Substitutions in a minibinder against an Azospira STAS domain protein

The target was a STAS domain-containing protein from Azospira, possibly one domain of it: MEMKTHSADGVMHLALQGEFTIYDAGIKDELLALCAGPRVEIDLSQVNEIDSVGVQLLLLVLRQAQMQQRSLRLVALHPAVNTMFELYDLHQTFGLDNNGELPS

The starting design was a helical minibinder of 92 residues: SNEEELERLVKLFEELLEKSKNPAVREKLRELIEKVKKAIKAAKRMKEAPRIIDDPDLKDALAWLARRQKYVVRSLIRAYRRLKRAVEEEKQ

Modelled complex:
């Protein structure tokens, strides 16, 4: 799994690519550090496979943002990610509608 | 286990699909069958996570996900009961 980052207008944009699975458990500290800013947007449109560990890592990022009253948004979901969110009923947890989209 | 309950639910939904002639009910059943099959894969991976992860934060998140999956299983059982009643009413 690869992570690409850039900052624009005070927003950290993080794009994940590839498989986000149990084999990525070791990236926890790096992921949390990249997402520590006041406004973070994570693009998951290129994550073509995710398992419960990938979901656990996203939940940790969300929990960190909530504890620090910071903004975290998931801006796009690959269908594989959306299916996993349906199975765990996670769309509302991440502020998404039932189709995996941000409400306007 | 959540995996065992999900495997049972796939079989139950497949039985209803064989009985139903209502296109809307059949489409819903196909959708649910596919979602439950994907949930079985997720449940299997969840069982394997503790063997590889030695991180307390990830273990806590895993426990939370297991509880959430249990509520999803209960929701699927309720959906099965509703669809079973609908299919039985088709025979009248």

The site was mostly helical. The binder's second and third helices covered target Leu87 and Tyr88 and the stretch from Asp51 to Leu60, while target Lys28, Glu86 and Asp89 offered charged partners. Nothing was measured: all structures and effects came from structure prediction. Each mutant was compared with the reference, the best design up to that point, initially the starting one.

The N22D+R68Q mutant was scored, and the predicted verdict was detrimental. Binder Arg68 had formed a salt bridge with target Asp89 and hydrogen bonds to the backbone of Tyr88 and Asp89, while binder Asn22 had no stable contact. The mutant could not be placed reliably, and neither substitution could be blamed alone.

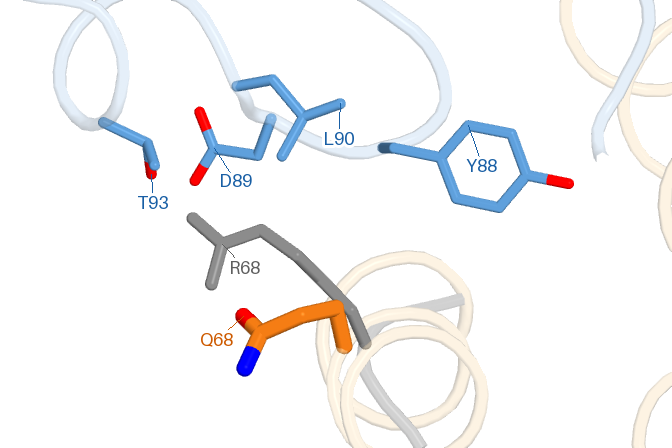
R68Q near target Tyr88 and Asp89, with the old side chain gray, the new one orange and target residues blue. Only one of the repeated predictions is pictured each time, with dashes for its possible hydrogen bonds; a bond that most other predictions lack is treated as absent in the text.

I53L was predicted to leave the binder less able to bind. Binder Ile53, in a loop, had rested on target Ala25 and Val53, and with leucine the docking became uncertain. The two are isomers, so side-chain shape probably mattered.

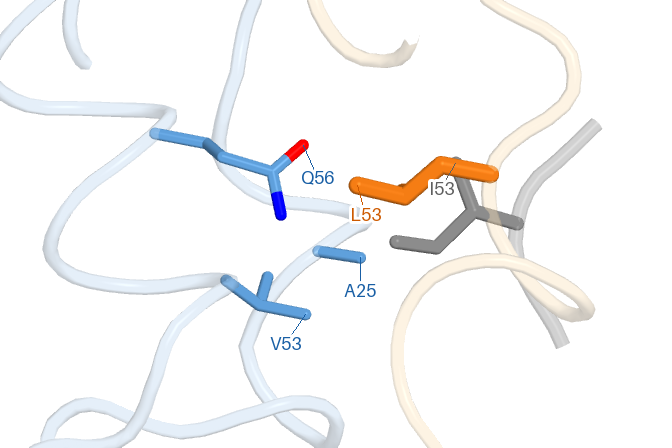
I53L beside target Ala25, Val53 and Gln56.

In summary, A39I+A49G was a predicted setback. In the binder's second helix, Ala39 had lain against target Leu87, and Ala49 had grazed Ile22, Val53 and Gln56. No dependable complex emerged. Crowding by isoleucine or loosening of the helix by glycine could have been responsible.

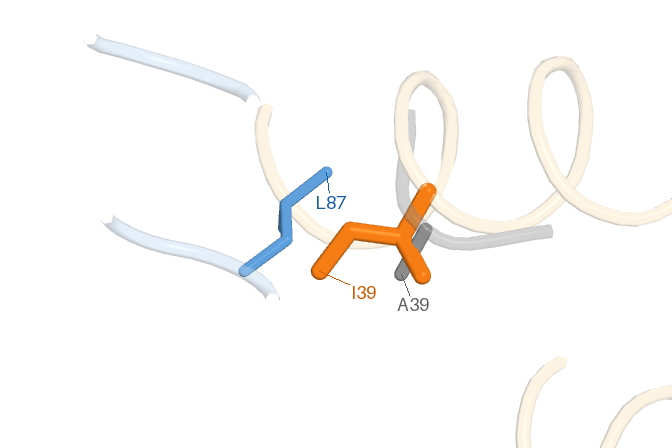
A39I overlaid on the earlier pose, beside target Leu87.

The computed verdict on R45Y was detrimental. Binder Arg45 had leaned on target Asp51, and the tyrosine mutant found no convincing position. A rigid, neutral ring may have suited this acidic spot less than a flexible, positive chain.

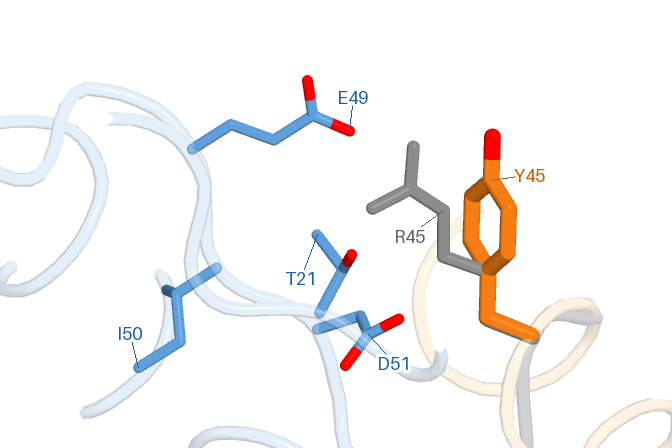
R45Y overlaid on the earlier pose, near target Glu49 and Asp51.

R45K was expected to leave the binder about as able to bind, and the reference stayed. Lysine left target Asp51 and only brushed Ser52, while binder Lys38 settled against target Leu87. The Asp51 contact itself thus seemed dispensable.

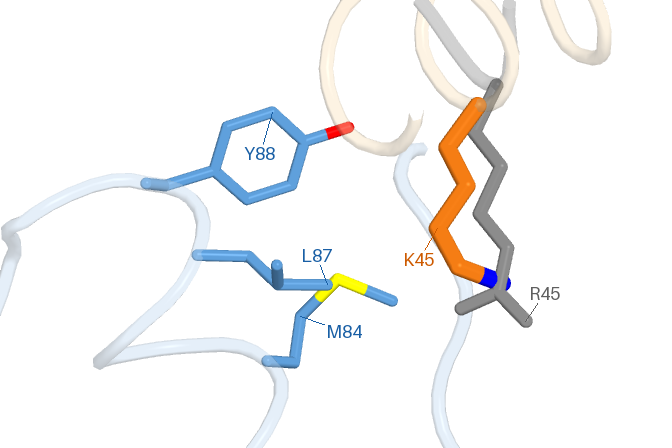
R45K with target Met84, Leu87 and Tyr88, the old binder overlaid on the new pose.

L58A+L65V amounted to a modelled setback. In the binder's third helix, Leu58 had contacted target Gln56, Leu57 and Leu60, and Leu65 had sat among Val55, Gln56, Leu59 and Tyr88. Shortening both plausibly left gaps, though the mutant's placement was too uncertain to show this.

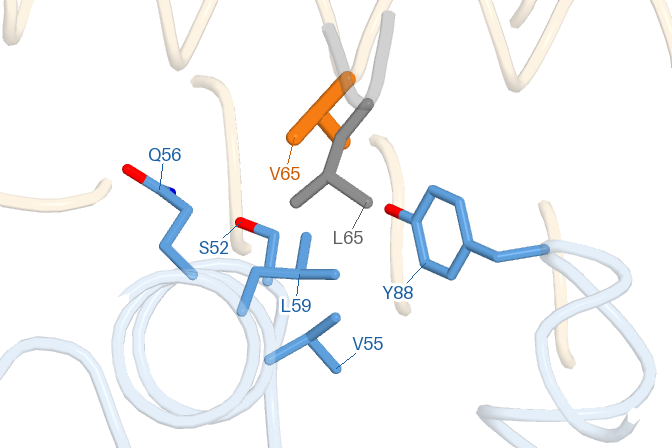
L65V overlaid on the earlier pose, among target Val55, Gln56, Leu59 and Tyr88.

K38E+I52V was scored as inconsequential for predicted binding and was not kept. Binder Lys38 had skimmed target Thr83 and Leu87, and glutamate skimmed only Thr83. Binder Val52 touched target Ile22 more lightly than isoleucine had, but binder Ala49 moved against it, perhaps compensating. Binder Met46 lost target Tyr88.

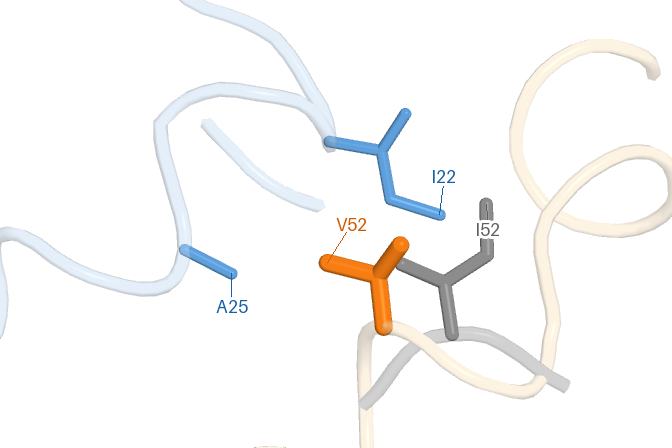
I52V beside target Ile22 and Ala25.

I53V+L62N was expected to weaken binding. It shortened binder Ile53, over target Ala25 and Val53, and put a polar amide where binder Leu62 had met target Gln56. Either loss of nonpolar surface might explain why no trustworthy arrangement resulted.

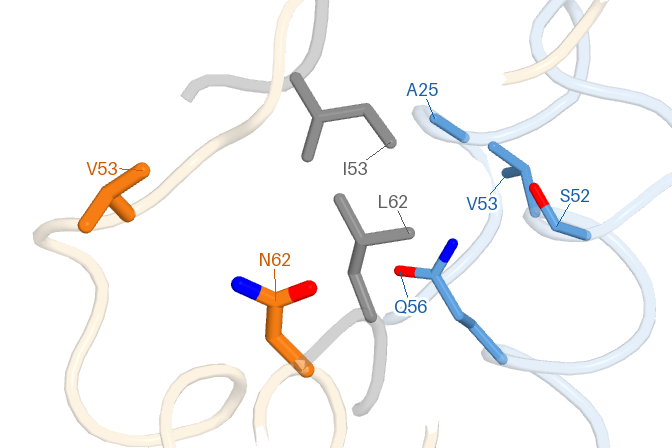
I53V+L62N overlaid on the earlier pose, near target Ala25, Val53 and Gln56.

E7K+Y71K came out as a predicted improvement and became the reference. Neither binder position, in the first and third helices, touched the target consistently before or after. Binder Ile53 gained a contact with target Ile22, but the contacts did not clearly explain the result.

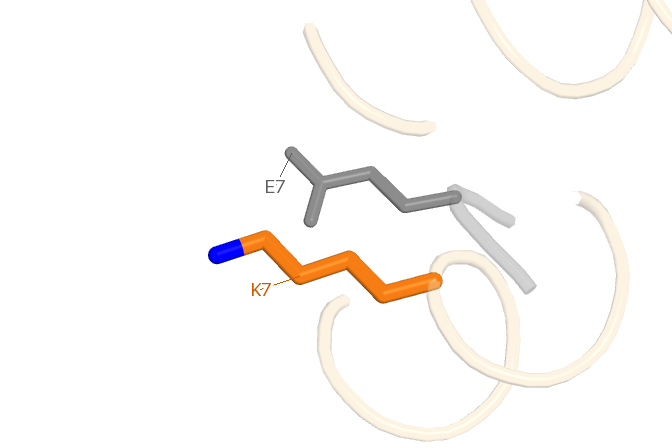
E7K, with no target residue close enough to be drawn.

K35F was scored, with a predicted verdict of strongly beneficial, and was carried forward. Binder Lys35, in the second helix, had formed a salt bridge with target Glu86. Phenylalanine instead lay across Glu86, Leu87 and Leu102, and binder Lys28 reached target Ser104. Burying a broad ring on this partly nonpolar patch was probably worth more than the ion pair.

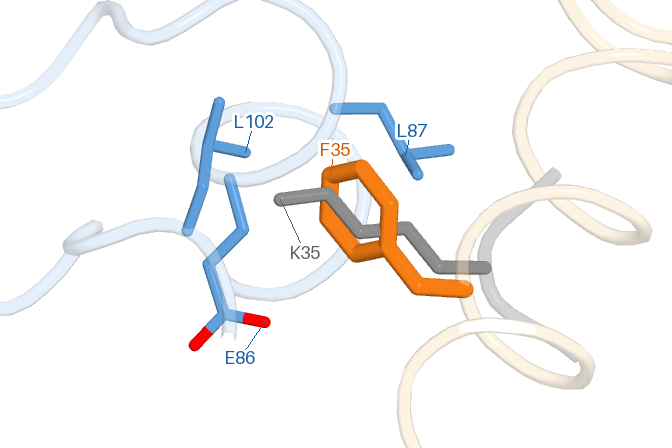
K35F against target Glu86, Leu87 and Leu102.

F35I was predicted to leave the binder far less able to bind. Isoleucine lost target Glu86 and Leu102 and scarcely reached Leu87, and the contact with target Ser104 disappeared. Hydrophobicity alone seemed insufficient without the ring's reach.

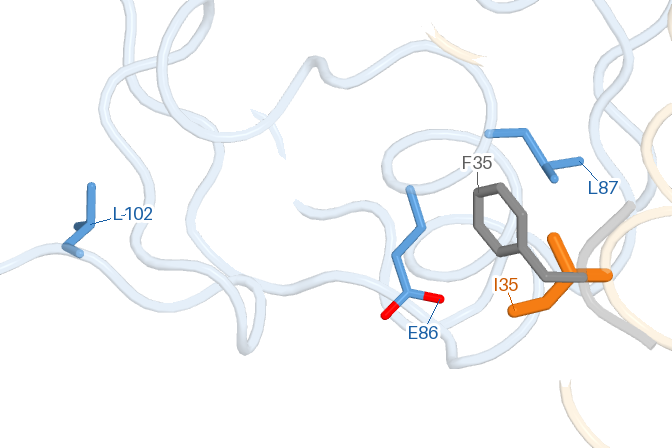
F35I beside target Glu86, Leu87 and Leu102.

The summary for F35A+S75L was a large predicted setback. Alanine removed the binder's ring, while leucine enlarged binder Ser75, which had touched target Leu102. The complex was left ill-defined, and this mutant could not separate the two effects.

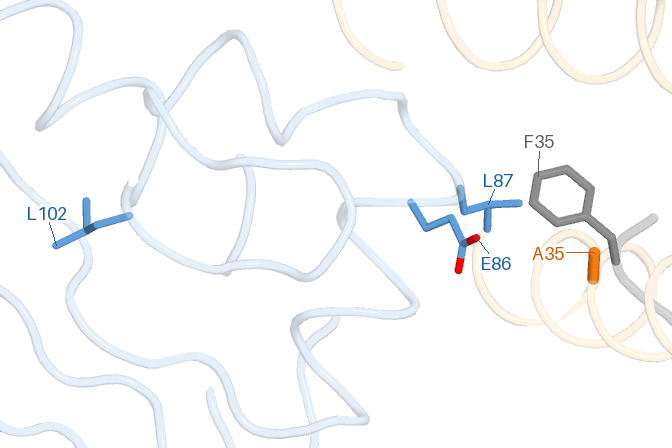
F35A beside target Glu86, Leu87 and Leu102.

The modelled verdict on L32F+S75V was detrimental. Binder Leu32 had rested on target Pro103, which phenylalanine only grazed, and Val75 lost serine's contact with target Leu102. The extra bulk apparently fitted poorly beside the target's tail.

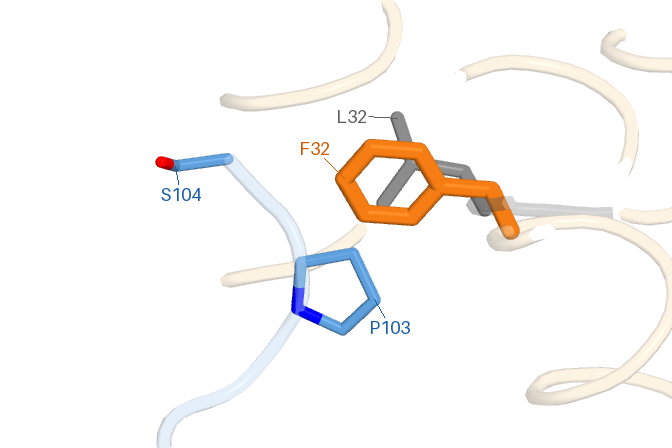
L32F near target Pro103 and Ser104.

A79P was expected to leave binding much the same and was not adopted. Neither residue at this third-helix position engaged the target consistently, although binder Ala61 lost target Leu59. Proline often disrupts helices, but was perhaps tolerated because it lay outside the interface.

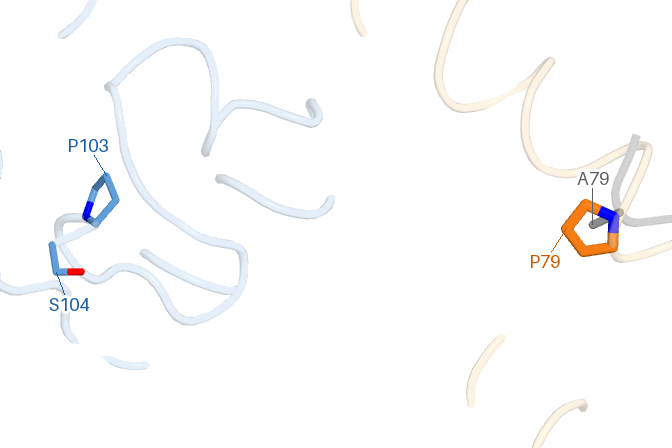
A79P near target Pro103 and Ser104.

F35G proved a large setback in the prediction, with no credible docking. Glycine left no binder side chain to cover target Glu86, Leu87 and Leu102, and may also have destabilized the helix.

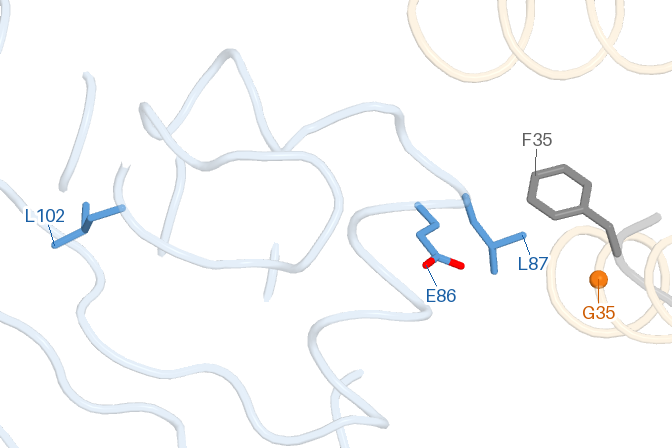
F35G beside target Glu86, Leu87 and Leu102.

F35A was scored alone, and the predicted verdict was strongly detrimental. The binder again lacked a reliable placement, so this substitution was sufficient for a large loss without S75L. Since alanine favors helices, the missing ring was the likelier cause.

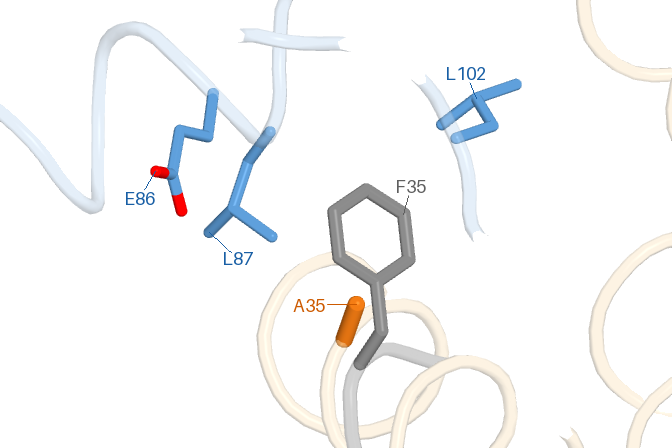
F35A overlaid on the earlier pose, beside target Glu86, Leu87 and Leu102.

A42P+M46D was predicted to leave the binder less able to bind. Both second-helix residues had lain against target Tyr88. Pro42 merely brushed target Glu49, Asp46 held no lasting contact, and neighboring binder residues shifted toward target Thr83. A distorted helix or an unwelcome charge could have been the cause.

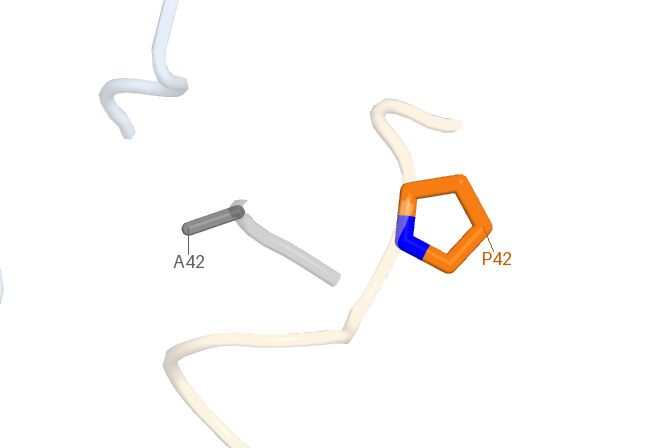
A42P, the old binder overlaid on the new pose, with no target residue close enough to be drawn.

In summary, L58Q+R68Q was a large predicted improvement and became the reference. Binder Leu58 had contacted target Gln56, Leu57 and Leu60, with a backbone hydrogen bond to Gln56. Glutamine gave up Leu60, lay along Lys28, Gln56 and Leu57, and hydrogen-bonded to Gln56 and the Ala25 backbone. Binder Gln68 traded arginine's salt bridge with target Asp89 and hydrogen bond to Thr93 for bonds to the backbone of Tyr88 and Asp89. Binder Asp60 also paired with target Arg63, and binder Ala42 gained a backbone hydrogen bond to target Ser52.

The amides plausibly satisfied polar groups within the interface, but neither substitution was tested alone. R68Q had also appeared in a poorer mutant with N22D, so its value may have depended on context.

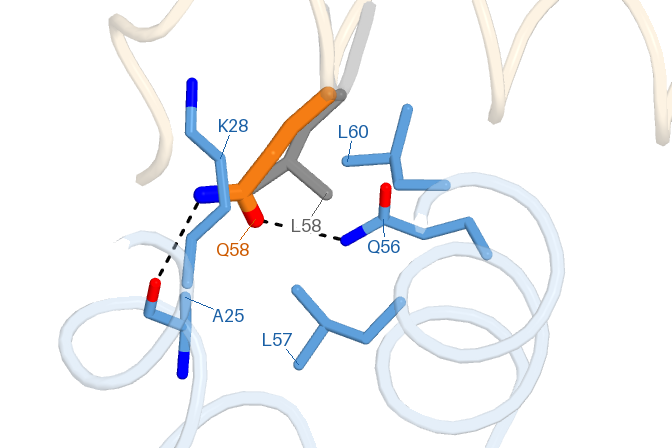
L58Q among target Ala25, Lys28, Gln56, Leu57 and Leu60.

The best design overall carried E7K+K35F+L58Q+R68Q+Y71K and was predicted, with a confident interface, to bind far better than the start: SNEEELKRLVKLFEELLEKSKNPAVREKLRELIEFVKKAIKAAKRMKEAPRIIDDPDQKDALAWLARQQKKVVRSLIRAYRRLKRAVEEEKQ

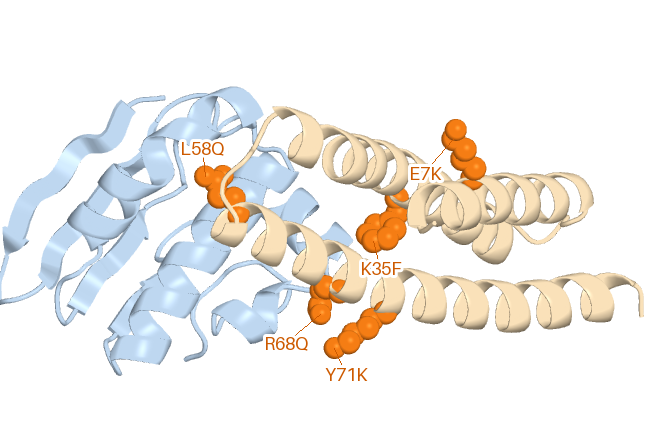
The final complex, with the target pale blue, the binder pale orange and side chains that differ from the start as orange spheres.

The predictions favored, most clearly, phenylalanine at binder position 35, over target Glu86 and Leu87, where lysine, isoleucine, alanine and glycine all did much worse. They also favored glutamines at binder positions 58 and 68, as a pair, bonding to the target's backbone. The rest of the final interface rested on nonpolar binder residues: Ala42 and Met46 on target Tyr88, Ile53 on Ala25 and Val53, and Leu62, Trp64 and Leu65 across Gln56, Leu59 and Leu90. Around these, binder Asp55 and Asp57 paired with target Lys28, binder Asp60 with Arg63, and binder Arg45 with Asp51, though lysine had served about as well at 45.

The predictions argued against tyrosine at binder position 45 and leucine at 53. Less certainly, because those substitutions came in pairs, they disfavored trimming nonpolar contacts, adding bulk beside the target's tail, and placing proline or negative charge against target Tyr88.